Minibinder design against tubulin-specific chaperone A

The target is tubulin-specific chaperone A from Agaricineae.

Target sequence: MSEIAAIQKQLRIKSGVVRRYEKETLLYRNEVEALGKKLDKFIAEKAEDWDIKNTKRMIEESEKMIIDTKNRMDKATGELKDLVEQVKDRSELAGSEELGNAQQLIEGTA

Starting binder: DDEDEEEAKRIIKIIRKLLEQIRILRKLIELAKELREGGGGEKREFLEEVIKALKSAKEFVKFYFKRYARRLAIYSDDLEEIIEEFEKELDQ

Structure prediction before any mutation:
């Protein structure tokens, strides 16, 4: 595998990790919203205490996962940024889709 | 890199345990329903409470399974495909 092909592969992999954490963060935010609606419904229906407590616990866990996932995304973005700084001036990568995508991700997740 | 592999291995072990728990809970719910219908009614209210508790426990275990499955998918596209197969098994 050529050095350029290896760099392009690393750019794709690290960009993918950032995108997956970003997606995971959104999934947990949506989950918190859905569980909040479920909790409101349980309270209105005067559901048993264990249904209410269990739903509250799931909300708390999902909120923790939003924070954890954002922290992991920030770390992954930092690693991607370091790679981009190492390779951005390589003429062989001029116009590279992988480099351009990585640069857009760094700007979009900052 | 070695830390990522050790974390993935740990997550896979947790997923396997959670899947086993879901399978056991599913079977217990099925048996409790059979006992409820075949027992002549004497324990019906108790078995309905047991079924309700088992369903709640299963939903809680499925909640944690999905969390670990999503985290595992970050490490590899190949692992993501495997996790999708696990999730399909859960929905049955």
């Amino acid at each position: 595998m050529s050095e350029i092909a290896a760099i392009q592969k690393q750019l794709r992999i690290k960009s993918g990790v950032v995108r997956r954490y970003e997606k995971e963060t959104l999934l947990y935010r949506n989950e918190v919203e859905a569980l909040g609606k479920k909790l409101d419904k349980f309270i209105a229906e005067k559901a048993e205490d264990w249904d209410i407590k269990n739903t509250k616990r799931m909300i708390e866990e999902s909120e923790k996962m939003i924070i954890d996932t954002k922290n992991r995304m920030d770390k992954a973005t930092g690693e991607l940024k370091d790679l981009v700084e190492q390779v951005k001036d390589r003429s062989e990568l001029a116009g590279s889709e992988e480099l351009g995508n990585a640069q857009q991700l760094i700007e979009g997740t900052a | 890199d070695d830390e990522d592999e050790e974390e993935a291995k740990r997550i896979i072990k947790i997923i396997r345990k959670l899947l086993e728990q879901i399978r056991i809970l599913r079977k217990l719910i099925e048996l409790a329903k059979e006992l409820r219908e075949g027992g002549g009614g004497e324990k019906r209210e108790f078995l309905e409470e047991v079924i309700k508790a088992l369903k709640s426990a299963k939903e809680f275990v499925k909640f944690y399974f999905k969390r670990y499955a999503r985290r595992l998918a970050i490490y590899s596209d190949d692992l993501e495909e495997i996790i999708e197969e696990f999730e399909k098994e859960l929905d049955q």

All structures and binding outcomes described here come from computer prediction, and none has been measured.

The first mutant changes binder Arg67 to Pro. The arginine sits in the second helix, against target Tyr28 and Met65. With this change, the binder is predicted to bind less tightly. No reliable bound arrangement emerges, probably because proline both removes the long side chain and disturbs the helix. The starting design remains the baseline.

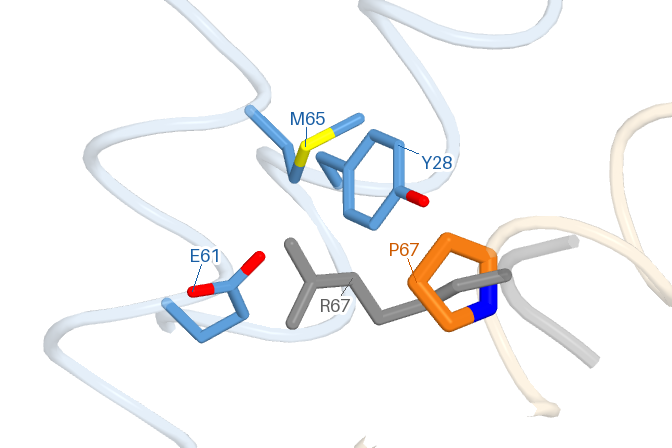
Arg67 to Pro, with the old side chain in gray, the new one in orange and target Tyr28, Glu61 and Met65 in blue. The close-ups each come from a single predicted structure, whose polar contacts are dashed; the description keeps to bonds found in a majority of the models.

Further back along that helix, binder Tyr64, which only grazes target Glu61, changes to Lys. This mutant is predicted to be the stronger binder and becomes the baseline. The lysine also just brushes Glu61, but contacts shift elsewhere. Binder Asp4 gains a salt bridge to target Arg20, Ser56 a backbone hydrogen bond to target Asn54, and Phe63 contact with target Leu35. Meanwhile binder Arg71 leaves target Asp68 and Arg72, and Ile74 leaves target Tyr21. The gain may come from this reseating.

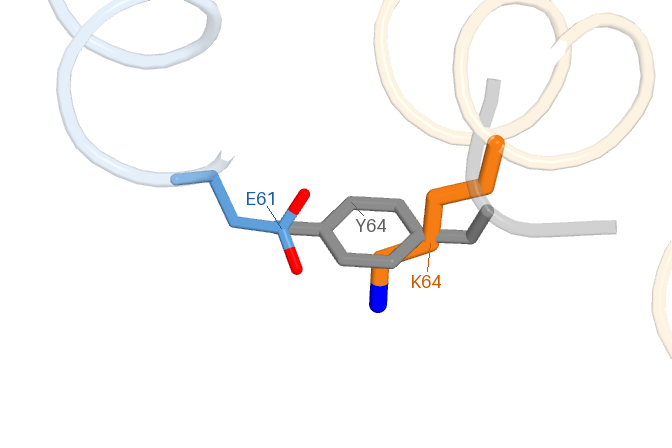
Tyr64 to Lys, beside target Glu61.

Binder Ile74, late in the second helix and resting on target Lys23, changes to Val. Predicted affinity holds steady. The valine lies against target Arg20 instead, so either branched side chain seems able to find a hydrocarbon stem to lean on. The baseline keeps Ile74.

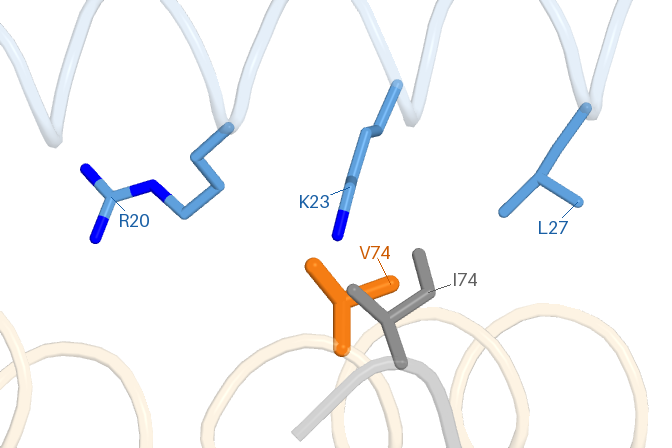
Ile74 to Val, with target Arg20, Lys23 and Leu27.

Binder Ser56, in the second helix, changes to Leu. The serine touches target Trp50 and hydrogen bonds to target Asn54, partly through the backbone. The modelled grip tightens, and Leu56 is carried forward. Leucine keeps the backbone bond and presses on both Trp50 and Asn54, although binder Arg71 loses its packing on target Glu24. A nonpolar neighbor probably suits the tryptophan ring better than a hydroxyl does.

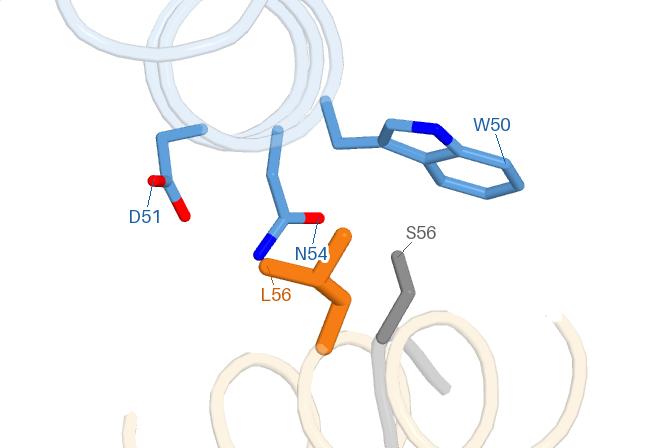
Ser56 to Leu, with target Trp50, Asp51 and Asn54.

The next mutant changes that same Leu56, nestled against target Trp50 and Asn54, to Lys. In the prediction, the binder now holds the target far less tightly. It has no dependable placement, so new contacts cannot be read. Burying a charge in this snug spot is the likely cost, and Leu56 stays.

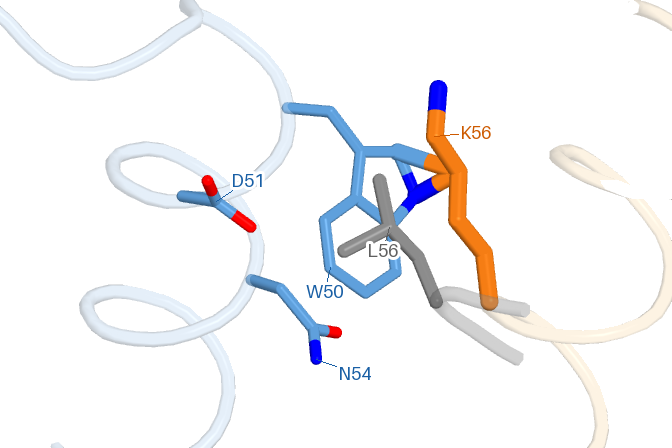
Leu56 to Lys, with target Trp50, Asp51 and Asn54.

Binder Phe63 changes to Gln. Its ring projects from the second helix onto target Glu31, Leu35 and Met58. The mutant is predicted to be a much weaker binder and is dropped. The two proteins find no convincing fit, presumably because a polar amide cannot replace a broad ring on the greasy patch formed by Leu35 and Met58.

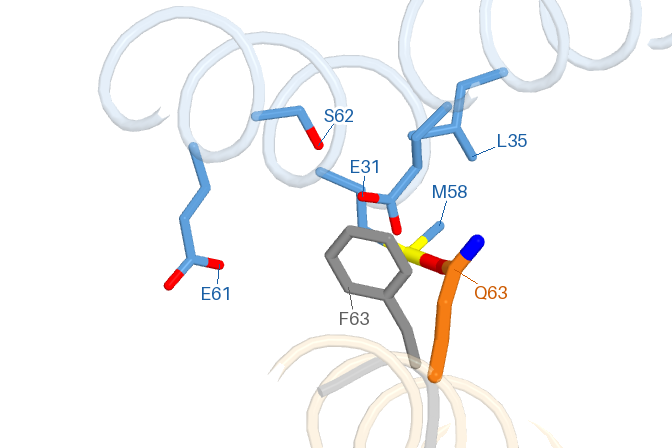
Phe63 to Gln, with target Glu31, Leu35, Met58, Glu61 and Ser62.

At the start of the first helix, binder Asp4 forms a salt bridge with target Arg20 and changes to Trp. Computed affinity stays about level. The tryptophan lies against Arg20, and ring contact with the arginine may make up for the lost charge pair. Asp4 is retained.

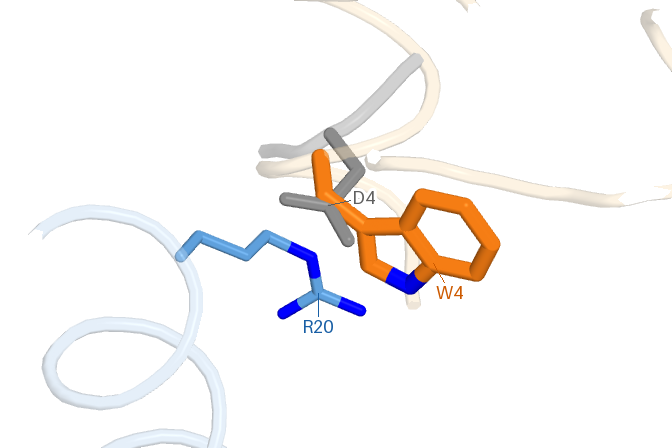
Asp4 to Trp, beside target Arg20.

The binder is next altered by Leu56 to Ala and Leu79 to Lys. Leu56 covers target Trp50 and Asn54, while Leu79 lies in a loop with no lasting target contact. The predicted grip tightens, and both changes enter the baseline. Alanine still touches Trp50 and keeps the backbone bond to Asn54, and Lys79 stays clear of the target. A small nonpolar side chain seems sufficient at 56, but neither change can be credited separately.

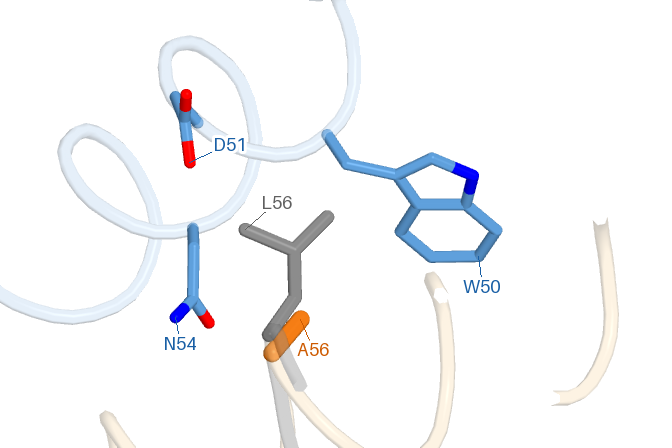
Leu56 to Ala, with target Trp50, Asp51 and Asn54.

One mutant combines Lys9 to Glu, Ile51 to Leu, Lys64 to Leu and Arg70 to Lys. Binder Lys9 in the first helix and Ile51 in the second have no regular target partner, Lys64 skims target Glu61, and Arg70 rests on target Leu27. With these changes, the binder is predicted to bind more tightly, and all four are carried forward. Lys70 keeps the Leu27 contact, while Glu9, Leu51 and Leu64 make no steady contact. The contacts do not explain the gain.

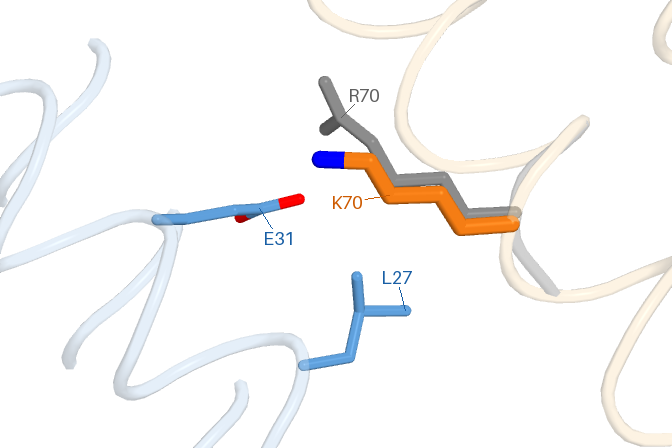
Arg70 to Lys, with target Leu27 and Glu31.

Binder Arg36, in the first helix and away from the interface, changes to Lys. The mutant is computed to be neither stronger nor weaker. Lysine keeps the positive charge and is likewise out of contact, which probably leaves the target little to sense. The baseline is unchanged.

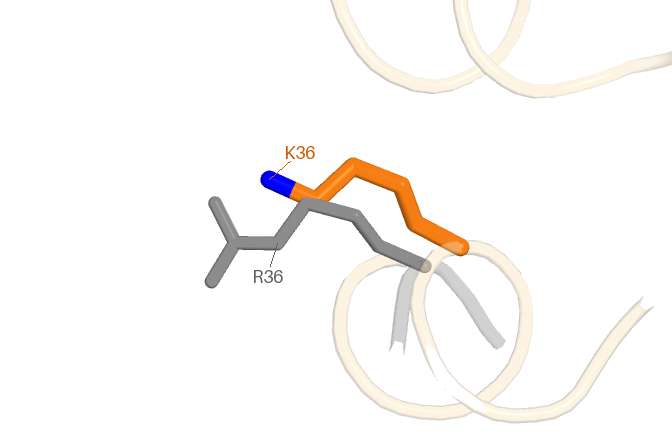
Arg36 to Lys, with no target residue near enough to show.

Another mutant carries Asp4 to Tyr, Ala56 to Leu, Phe63 to Met and Arg67 to Asn. In the baseline, Asp4 pairs with target Arg20, Ala56 makes the backbone bond to target Asn54, and Phe63 covers target Glu31, Leu35 and Met58. Arg67 lies along target Tyr28, forms salt bridges with Glu31 and Glu61, and hydrogen bonds to Ser62. Predicted affinity falls sharply, and the set is discarded.

Tyr4 touches target Val17 and Arg20 and bonds to the Val17 backbone, while Leu56 packs on Trp50 and Asn54 without its backbone bond. Met63 reaches Met58 and Glu61 but misses Leu35, and Asn67 keeps only Tyr28. Binder Glu59 picks up target Lys38, Asn54 and Met58. The losses at 63 and 67 are plausible causes, though this mutant cannot separate the changes.

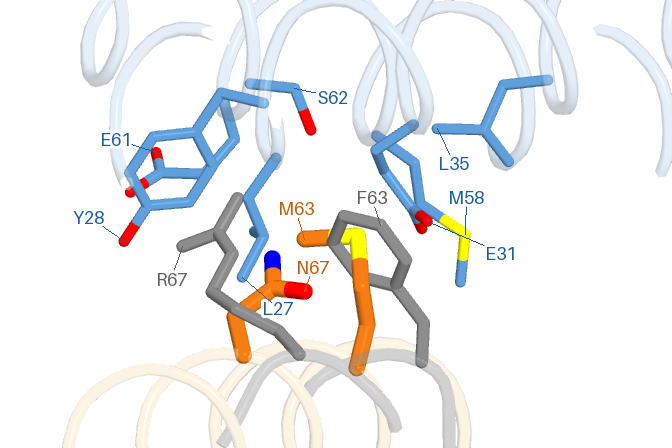
Arg67 to Asn and Phe63 to Met, with target Leu27, Tyr28, Glu31, Leu35, Met58, Glu61 and Ser62.

Binder Glu30 in the first helix changes to Ala, and Glu89 in the third changes to Lys. Neither glutamate has a steady target contact. The modelled grip is kept as it was. Both replacements also stay off the target, suggesting that charge here matters little, and neither is adopted.

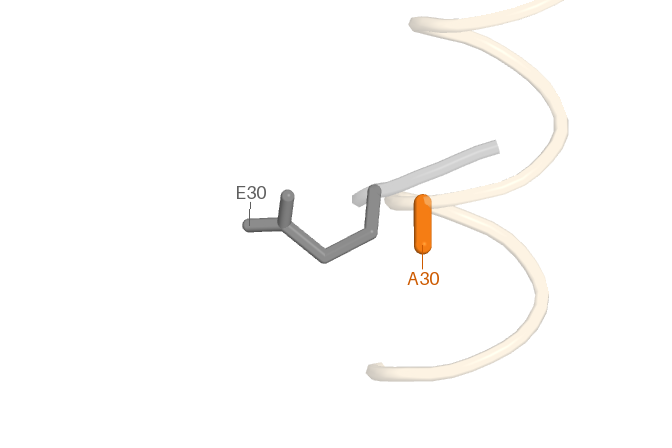
Glu30 to Ala, with no target residue close by.

The second helix then takes Glu49 to Tyr, Phe63 to Arg, Arg67 to Leu and Arg71 to Val together. Binder Glu49 hydrogen bonds to target Trp50, Phe63 covers the Leu35 and Met58 patch, Arg67 bridges target Glu31 and Glu61, and Arg71 pairs with target Glu24. This binder is expected to bind less tightly, so the baseline stands.

Tyr49 rests on Trp50, which binder Lys52 no longer touches. Arg63 keeps Leu35 and Met58 and pairs with Glu31, but sits near the like charge of target Lys38. Leu67 packs on target Tyr28, Glu31 and Met65, and Val71 on Glu24 and Tyr28. Binder Glu3 meets target Val17, and binder Glu7 bonds to target Tyr21 while approaching acidic Glu24. Lost salt bridges and new repulsions may outweigh the added packing, with no single change isolated.

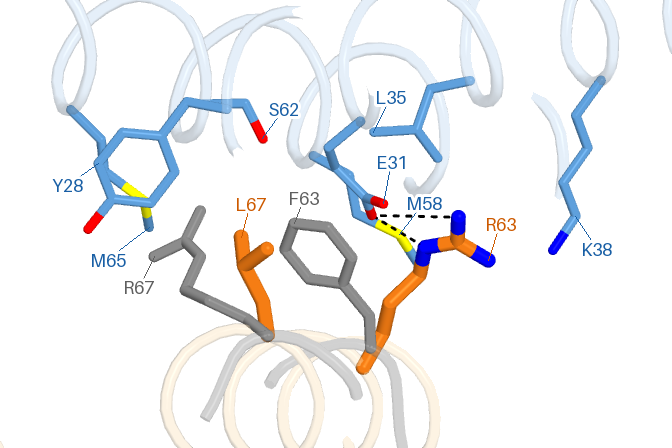
Arg67 to Leu and Phe63 to Arg, with target Tyr28, Glu31, Leu35, Lys38, Met58, Ser62 and Met65.

Binder Phe60, lying on target Arg57 and Met58 from the second helix, changes to Tyr. The mutant is predicted to bind about as strongly as the baseline. Tyrosine preserves that packing and adds contact and a hydrogen bond with target Glu61. The new bond may merely replace bonds to water, and Phe60 stays.

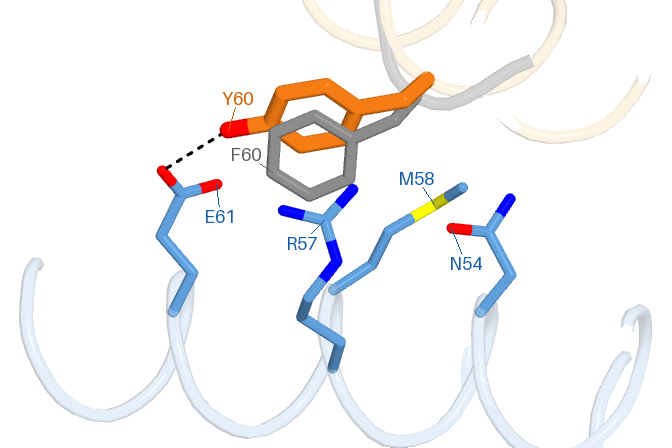
Phe60 to Tyr, with target Asn54, Arg57, Met58 and Glu61.

Binder Phe63, spanning target Glu31, Leu35 and Met58, now changes to Ile. Computed affinity drops steeply, and the change is rejected. Isoleucine reaches only Met58. Binder Lys52 also loses target Trp50, Ala56 its bond to target Asn54, and Phe60 its contact with target Arg57. Being nonpolar is apparently not enough, and the ring's reach and flat shape probably help seat the whole helix.

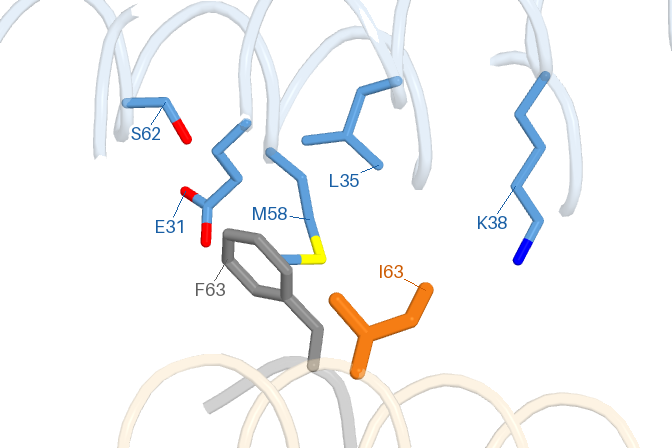
Phe63 to Ile, with target Glu31, Leu35, Lys38, Met58 and Ser62.

In the first helix, binder Arg23 has no persistent target contact and changes to Gln. The predicted grip is essentially unchanged. Glutamine finds no partner either, so this charge seems dispensable for binding. The baseline keeps the arginine.

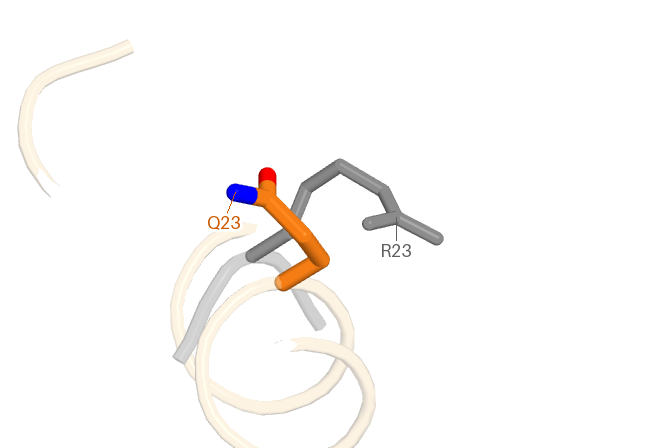
Arg23 to Gln, with no target residue within drawing range.

Binder Arg67 changes to Glu. The arginine lies on target Tyr28 and bonds to Glu31, Glu61 and Ser62. With the charge reversed, the binder is predicted to bind far less tightly, and Arg67 stays. Glutamate still touches Tyr28 but loses the polar links and faces the like charge of Glu31. New contacts of binder Leu64 with target Glu61, Lys70 with Glu31 and Arg71 with Glu24 do not compensate. This acidic site appears to need a long, positive side chain.

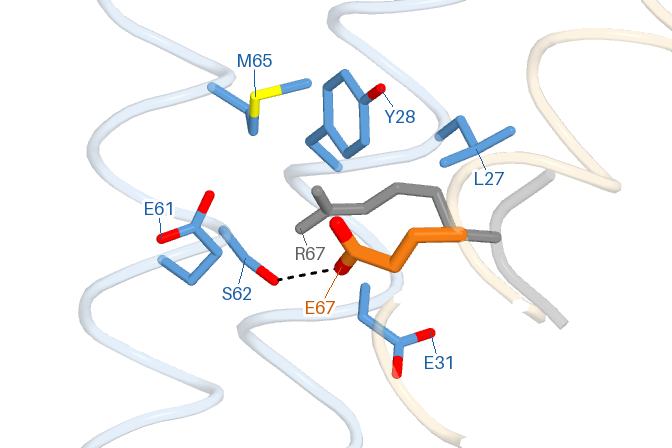
Arg67 to Glu, with target Leu27, Tyr28, Glu31, Glu61, Ser62 and Met65.

Binder Asp4 changes to Met, together with Glu49 to Asp. Asp4 pairs with target Arg20, and Glu49 hydrogen bonds to target Trp50. The mutant is modelled as neither stronger nor weaker, and it is not kept. Methionine leans on Arg20, while the shorter Asp49 hardly reaches Trp50. Both original polar links seem optional, unless the changes offset each other.

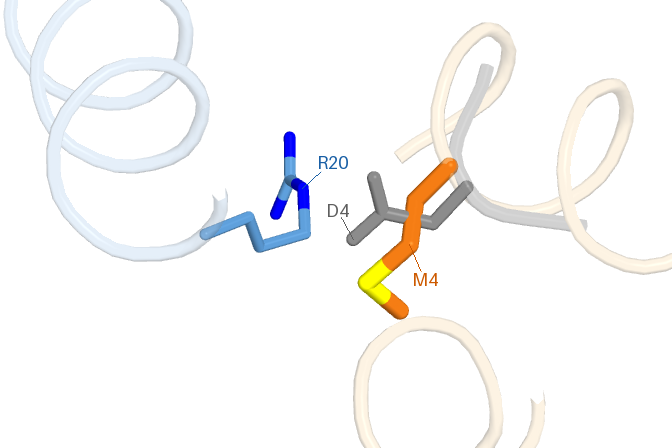
Asp4 to Met, beside target Arg20.

Binder Lys33, in the first helix with no steady target contact, changes to Glu. Predicted affinity remains about the same. The glutamate is also out of contact, probably too distant for the charge reversal to matter, and Lys33 is retained.

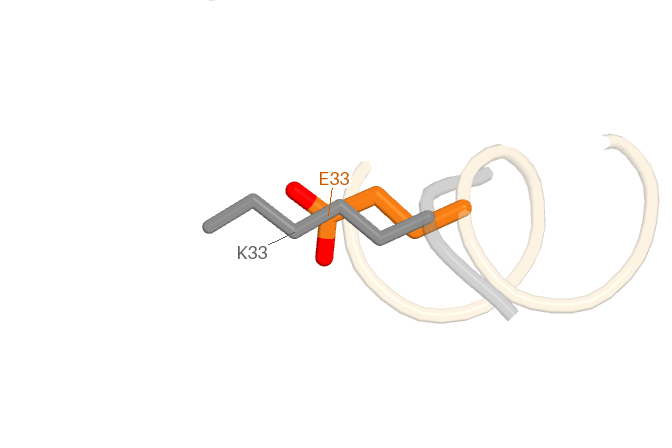
Lys33 to Glu, with no target residue nearby.

The best design is the baseline established by the mutant containing Arg70 to Lys. It differs from the start by Lys9 to Glu, Ile51 to Leu, Ser56 to Ala, Tyr64 to Leu, Arg70 to Lys and Leu79 to Lys. Its interface is confidently modelled, and it is predicted to bind far better than the starting design.

Final binder: DDEDEEEAERIIKIIRKLLEQIRILRKLIELAKELREGGGGEKREFLEEVLKALKAAKEFVKFLFKRYAKRLAIYSDDKEEIIEEFEKELDQ

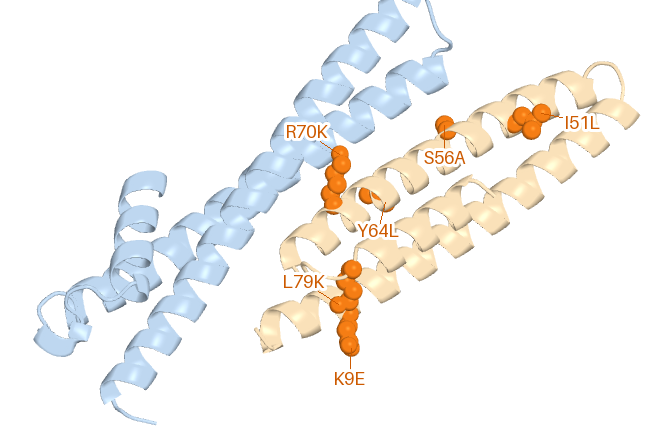
The final complex, with the target in pale blue, the binder in pale orange and side chains that differ from the start as orange spheres.

Against this target, the predictions favor an interface carried by the binder's second helix. They prefer phenylalanine at 63, over target Leu35 and Met58, and arginine at 67, lying on target Tyr28 and bridging Glu31 and Glu61. Position 56 suits a nonpolar residue, Ala or Leu, beside target Trp50 and Asn54, and position 60 takes either Phe or Tyr against target Arg57 and Met58.

In the favored model, binder Lys52 and Arg71 pair with target Glu48 and Glu24, Lys70 rests on target Leu27, and Ile74 and Tyr75 cover target Arg20 and Glu24, though most of these were not tested alone. Position 74 also accepts Val, position 4 tolerates acidic or nonpolar side chains, and outlying positions 23, 30, 33, 36 and 89 show little preference among the residues tried. The predictions argue against lysine at 56, glutamine or isoleucine at 63, and proline or a negative charge at 67.